# Side-chain replacements in a nanobody against a bacterial histidine kinase

## The starting interface

Starting nanobody: QVKLQESGGGLVQPGESLTLSCAVSVRNFFRYWLGWYRQAPGKQREMVASISWDGTIDYLDSVKGRFTVSRDNTKNTVKLQMNSLKPEDTAIYYCNARRTSSFSSENYWGQGTQVTVSS

Target, a bacterial histidine kinase (possibly a single domain): MVMQELKDKIFQAQSEGDIASLYVLESQAHESFDEDTLMAYYANILDLALERLTNALENLEKLDMNEVQDFATLRALYEYAIEHYSAGSATDASALFEVLGGISNDEEFSIAMSVHRAGCDAKIPFDDFIDEYVDMVATQNGGKFYISTFKKEISQ

Modelled complex:
């Protein structure tokens, strides 16, 4: 895709709040943009996802994993929560995982978020959570955007 | 210290296969976007294949159907299976690992491995 065509498609998706299309364009953005521009790209995705989350919370609505924009919203918010957990901000990450578990209509996702939250609340550092509690092979094979499978229970 | 170590390059005949492998020493490897790039003499470096943390894959058009990228999140490796190799595939192949968010950006490169397809 020519650089100007890519920029036009991104601008259109951003203007429409079309998070799903921004993820479709993600690989081309990675190949075409410098690091600062790519950081701004992800910042815009997060802003759009937080706006959708706020609207859902204000309207007492759940996000539907089968709806493409809600799926993309949950993905963006999950990646945000993981950033907090991996950076050692366990209290903020715990709050984000709790919101994610409550706002989604998908039971498997909500269960996985409760496990992430349990790791945060037990003060398990992110690296130890990954190494000791996550079944990375099963998670990869499951093809989800989130850590979906675990090999050990968190005692709390 | 982050280290990317490519292996599997070499000299082959047209139509043969090679498997490139890259060992990546980052923490939380599963979070990284991984890729293979190549640079032929006198040409700019180009993306050959990429694989995101959720398994989304992209290929250079000229290698689609011949090359397959994969990742192993337990061994921290990314592989490129190269089938039906052509003289045009001759290049230095580089492993890349990157992770970008609204908070930070990381971008790491290997030293490269030579692939030569005799004509």
């Amino acid at each position: 895709m020519v650089m100007q065509e890519l920029k036009d498609k991104i601008f259109q998706a951003q203007s429409e709040g079309d998070i799903a299309s921004l993820y479709v364009l993600e690989s081309q953005a990675h190949e075409s943009f410098d690091e600062d521009t790519l950081m701004a790209y992800y910042a815009n995705i997060l802003d759009l996802a937080l706006e959708r989350l706020t609207n859902a919370l204000e309207n007492l609505e759940k996000l539907d994993m089968n709806e493409v924009q809600d799926f993309a919203t949950l993905r963006a918010l999950y990646e945000y929560a993981i950033e907090h957990y991996s950076a050692g901000s366990a209290t903020d990450a715990s709050a984000l995982f709790e919101v994610l578990g409550g706002i989604s209509n998908d039971e498997e996702f909500s269960i996985a978020m409760s496990v992430h939250r349990a790791g945060c609340d037990a003060k398990i550092p992110f690296d130890d959570f990954i190494d000791e509690y996550v079944d990375m092979v099963a998670t990869q094979n499951g093809g989800k955007f989130y850590i979906s499978t675990f090999k050990k229970e968190i005692s709390q | 210290q982050v280290k990317l170590q490519e292996s599997g390059g070499g000299l082959v005949q047209p139509g043969e296969s090679l498997t490139l492998s890259c060992a990546v020493s980052v923490r939380n490897f599963f979070r990284y976007w991984l890729g293979w790039y190549r640079q032929a003499p006198g040409k700019q470096r180009e993306m050959v294949a990429s694989i995101s943390w959720d398994g989304t894959i992209d290929y250079l058009d000229s290698v689609k159907g011949r090359f397959t990228v994969s990742r192993d999140n337990t061994k921290n490796t990314v592989k490129l299976q190269m089938n039906s190799l052509k003289p045009e595939d001759t290049a230095i192949y580089y492993c890349n690992a990157r992770r970008t968010s609204s908070f930070s950006s990381e971008n790491y490169w290997g030293q490269g491995t030579q692939v030569t397809v005799s004509s």

The starting design sits on a largely helical surface. In CDR1, F30 lies against target I130, M136 and I147, while R27 and R31 pair with acidic side chains. CDR2 meets target S27, R75 and F145, and CDR3 covers the helices bearing target H30, Y42 and E83.

Every structure here is a model, and each effect on binding comes from a computed assessment of the interface rather than an experiment. Numbering is sequential along each chain, with no antibody scheme, and residues belong to the nanobody unless marked as the target's.

## Contacts across the three loops

Trial 1 makes the replacement R31N, removing an arginine that forms a salt bridge with target E83 and a hydrogen bond with target S86. The predicted effect is negative. N31 only grazes target I82 and F126, and N28 loses its hydrogen bond to target D127. In this setting, the lost polar contacts apparently go uncompensated.

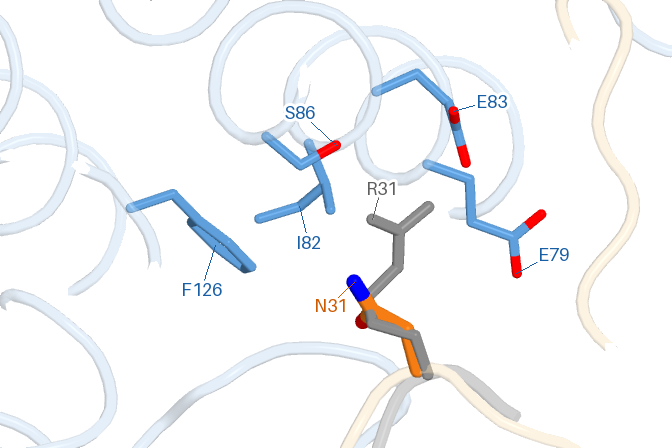
R31N near target I82, E83, S86 and F126, with the old side chain in gray, the new one in orange and target residues in blue. Throughout, dashed lines are the polar contacts of just the one model drawn; the text counts only contacts that most of the models share.

Trial 2 tests T100S in CDR3, where threonine rests on target L38, M39 and Y42. It is predicted to be tolerated, without gain. Serine keeps target L38 and Y42, suggesting that threonine's contact with target M39 adds little.

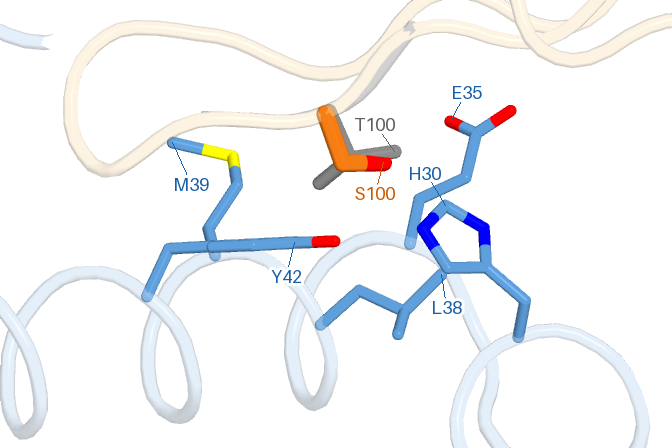
T100S beside target L38, M39 and Y42.

Trial 3 combines W53F+D58A+F103L+S105A. In CDR2, W53 touches target F145 and Y146, and D58 hydrogen-bonds to target S27. In CDR3, F103 meets target Y80 and E83, and S105 meets target E35 and M39. The variant is about as likely to bind, by the model. Both new CDR3 residues keep the old partners, while F53 and A58 make only faint contact and D54 loses its salt bridge to target R75. The contacts do not explain why these losses cost so little.

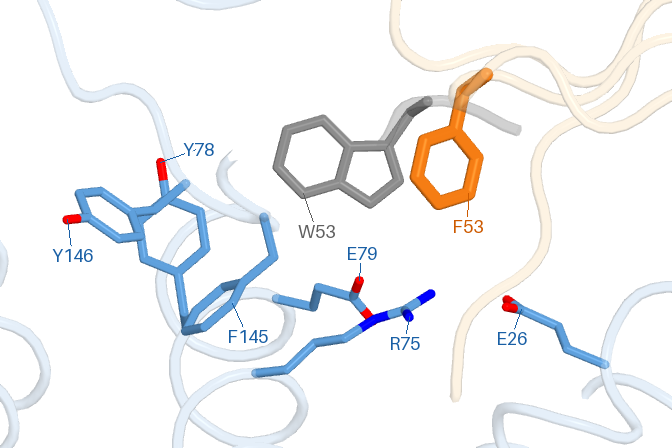
W53F, one replacement of trial 3, near target E26, R75, E79 and F145.

Trial 4 isolates W53F, trimming the ring that lies on target F145 and Y146. The predicted effect is neutral, so the starting sequence remains the working design. F53 still reaches target F145, and the smaller aromatic ring appears sufficient.

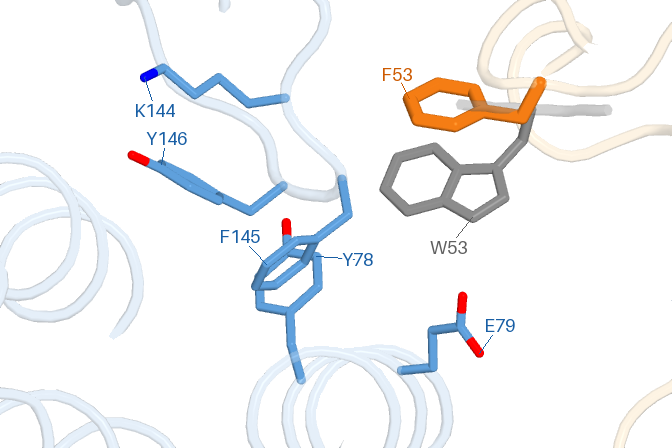
W53F beside target E79, F145 and Y146.

Trial 5 introduces W53F+D58Y+T100I+S104G. Beforehand, W53 contacts target F145 and Y146, D58 bonds to target S27, T100 sits on target L38, M39 and Y42, and S104 brushes target M39. The combination is predicted to be advantageous and becomes the working design. F53 meets target E79 and F145, Y58 leans on target S27, and I100 and G104 keep their predecessors' partners. Framework N73 gains a backbone hydrogen bond with target Q140. Isoleucine plausibly suits its hydrophobic patch better than threonine, although no single replacement can be credited.

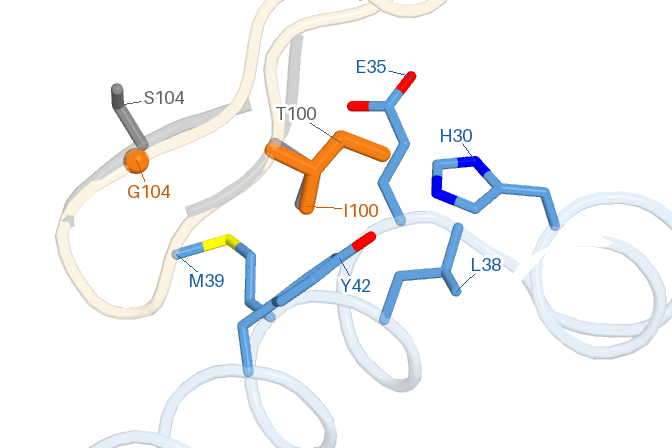
T100I+S104G near target L38, M39 and Y42.

## CDR3 and the edge of CDR1

Trial 6 applies N28E+F53W+S102H+N107M. N28 touches target F126 and hydrogen-bonds to target D127, F53 meets target E79 and F145, S102 rests on target A43, and N107 hydrogen-bonds to target E35. By the model, the variant is less likely to bind, and it is set aside. H102 gains target L46 and Y80, but E28 brings negative charge close to target D127, W53 loses target E79, and M107 has no stable partner. Repulsion and lost hydrogen bonds probably outweigh the added packing.

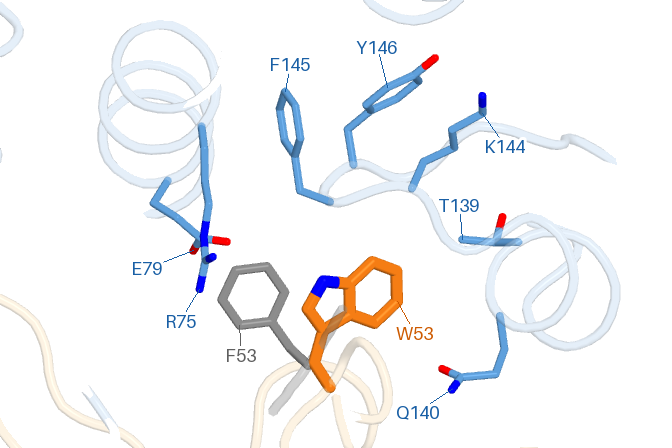
F53W near target R75, E79 and F145.

Trial 7 makes N28Y+R98E+I100S+S102A. N28 contacts target F126 and D127, R98 hydrogen-bonds to target H30, including its backbone, I100 covers target L38, M39 and Y42, and S102 touches target A43. The predicted effect is strongly negative. Y28 and A102 retain the old contacts, whereas E98 loses the backbone bond and S100 keeps only target Y42. Since serine at position 100 is tolerated in trial 2, the charge reversal at 98, facing an acidic surface, is a likely contributor, though it is not isolated.

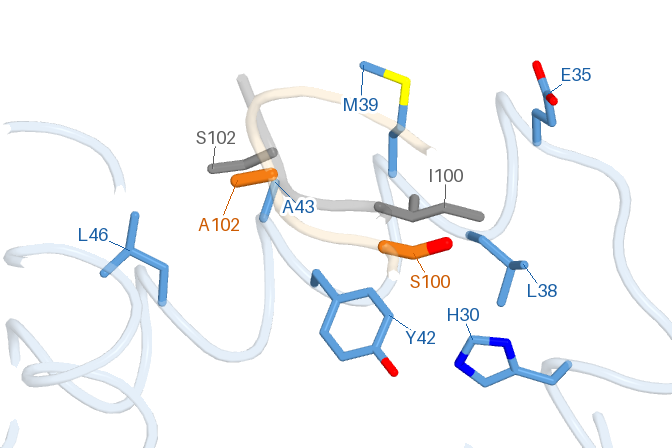
I100S+S102A beside target L38, M39, Y42 and A43.

## The middle of CDR1

Trial 8 tests R31N on the working design from trial 5, where arginine bonds to target E83 and S86 and lies against target I82 and F126. The replacement is predicted to be damaging. N31 retains only target F126, presumably because the short, neutral amide cannot reproduce arginine's polar contacts.

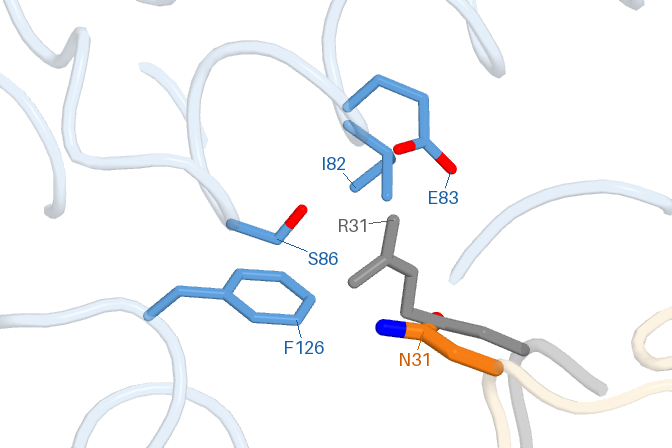
R31N among target I82, E83, S86 and F126.

Trial 9 introduces F30V at a ring nestled among target F126, I130, M136 and I147. The variant is far less likely to bind, by the model. Valine reaches only target M136, and framework R71 and N73 lose their backbone hydrogen bonds with target Q140. This patch seems to need bulk as well as hydrophobicity.

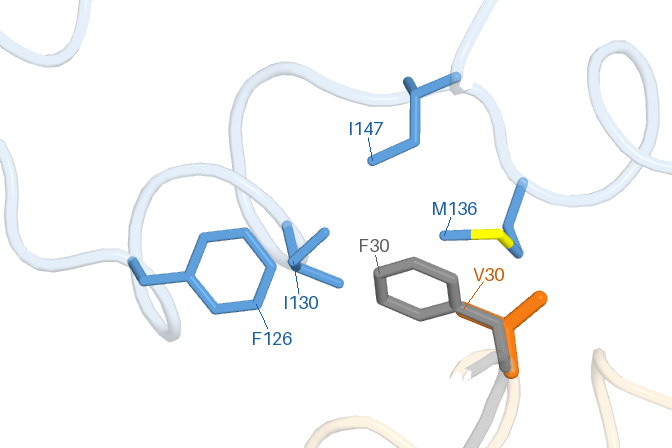
F30V among target F126, I130, M136 and I147.

## The helices bearing target H30 and E83

Trial 10 combines F29V+W33Y+T56I+F103L. F29 and T56 have no persistent target contact, W33 in CDR1 lies on target E26, S27 and H30, and F103 touches target Y80. The predicted effect is positive, and this becomes the working design. Y33 hydrogen-bonds to target E26 while staying on target H30, and L103 spans target Y80, E83 and H84. V29 still has no steady partner, and I56 skims target S27. The tyrosine hydroxyl and a better-fitting leucine may both help, but their shares are unresolved.

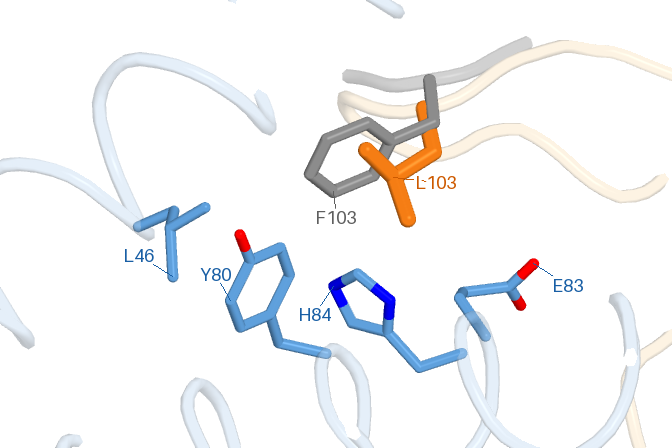
F103L beside target L46, Y80, E83 and H84.

Trial 11 makes S101T at a CDR3 serine resting on target E83. It is predicted to be tolerated, but brings no gain and is not kept. Threonine holds the same contact, so its extra methyl group seems to matter little.

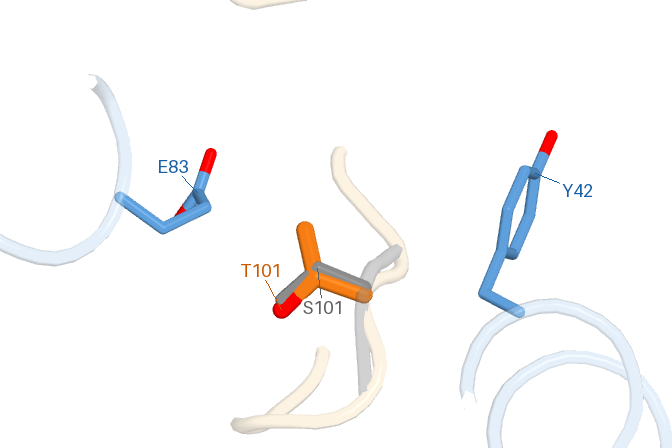
S101T near target Y42 and E83.

Trial 12 applies N28A+Y33R+R98Q+G104E. N28, Y33 and R98 hydrogen-bond to target D127, target E26 and the backbone of target H30, respectively, while G104 scarcely reaches target M39. The set is predicted to be severely damaging. The nanobody shifts, and although R33 forms a salt bridge with target E26, A28 loses its hydrogen bond, Q98 bonds to target H30 without holding its backbone, and E104 approaches target E83. Lost anchoring and repulsion between acids are plausible causes.

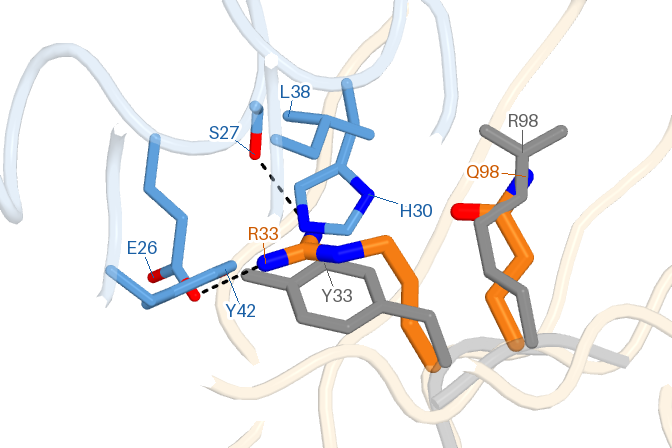
Y33R+R98Q near target E26, S27 and H30.

## CDR1 and the adjoining loops

Trial 13 tests R31N on the working design from trial 10. Here arginine touches target I82, pairs with target E83 and hydrogen-bonds to target S86. The replacement is predicted to be advantageous and is carried forward. N31 keeps only target I82, but N28 gains a hydrogen bond to target D131, and framework M47 gains contact with target S27 and a backbone hydrogen bond with target E31. The same arginine bonds are lost in trials 1 and 8, so local contacts do not explain the reversal. The replacements from trial 10 may let the interface compensate elsewhere.

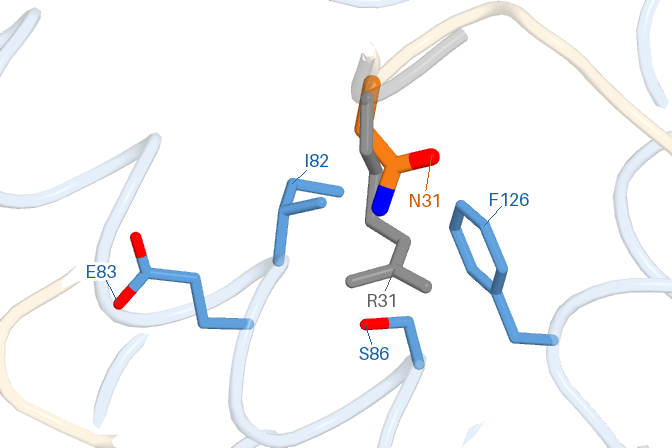
R31N beside target I82, E83, S86 and F126.

Trial 14 introduces F30D, where phenylalanine lies against target M136 and I147. The predicted effect is strongly negative. The model cannot place this variant reliably, so no new contacts can be assigned. As with valine, the large ring is lost, and a carboxylate is probably also costly to bury on this nonpolar patch.

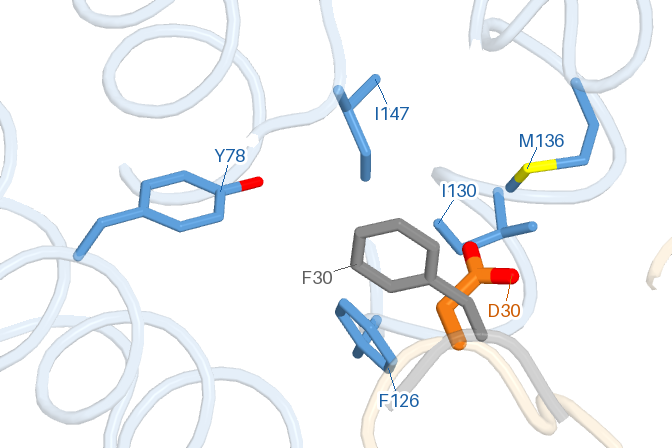
F30D, laid onto the working design's pose, near target F126, I130, M136 and I147.

Trial 15 makes Y33T+F53L+R98T+L103F. Y33 lies on target E26 and H30, F53 on target E79 and I82, and L103 on target Y80, E83 and H84, while R98 hydrogen-bonds to target H30. By the model, the variant is much less likely to bind. The nanobody moves, and T33, L53 and T98 all lack stable contact, while F103 keeps leucine's partners. Shortening several interface side chains together probably removes too much support.

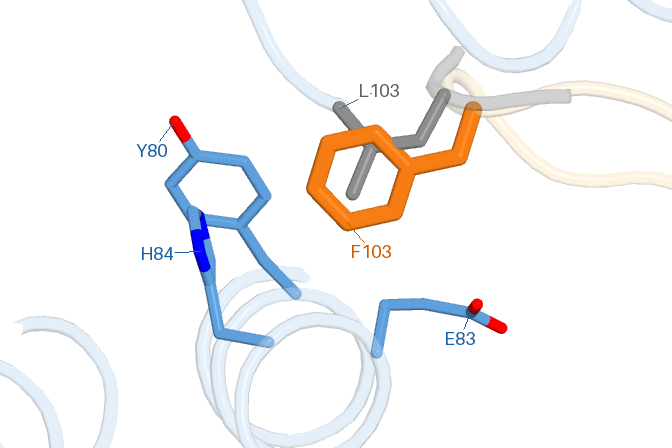
L103F beside target Y80, E83 and H84.

## The interface as a whole

The best design comes from trial 13 and carries F29V+R31N+W33Y+W53F+T56I+D58Y+T100I+F103L+S104G. Its interface is modelled with confidence, and it is predicted to be far more likely to bind than the starting design.

Final nanobody: QVKLQESGGGLVQPGESLTLSCAVSVRNVFNYYLGWYRQAPGKQREMVASISFDGIIYYLDSVKGRFTVSRDNTKNTVKLQMNSLKPEDTAIYYCNARRISSLGSENYWGQGTQVTVSS

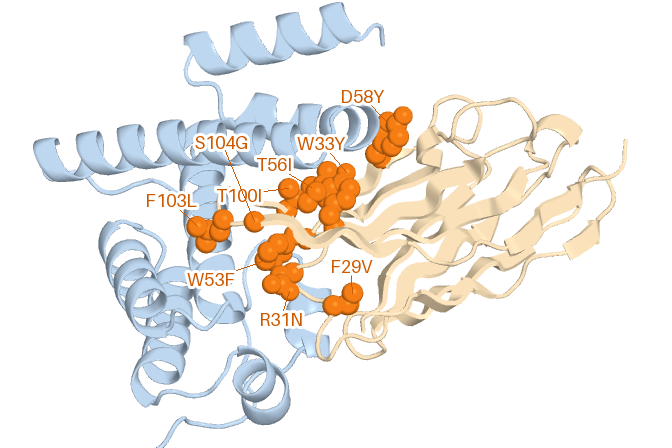
The final complex, with the target in pale blue, the nanobody in pale orange and side chains that differ from the start as orange spheres.

The predictions most clearly favor a large hydrophobic side chain, here phenylalanine, at position 30 against target M136 and I147. Evidence from combined replacements also favors tyrosine at 33 and arginine at 98 around target E26 and H30, an aromatic ring at 53, and aliphatic side chains at 100 and 103 against target Y42 and Y80, respectively. Neutral hydrogen-bond donors at 28 and 107 appear to suit target D127 and E35. Position 31 depends on context: arginine is preferred in the earlier designs, and asparagine once the replacements of trial 10 are present.

The predictions disfavor a small or acidic residue at 30. With less certainty about individual positions, they also disfavor acids at 28, 98 or 104 against this already acidic surface, and the simultaneous shortening of 33, 53 and 98.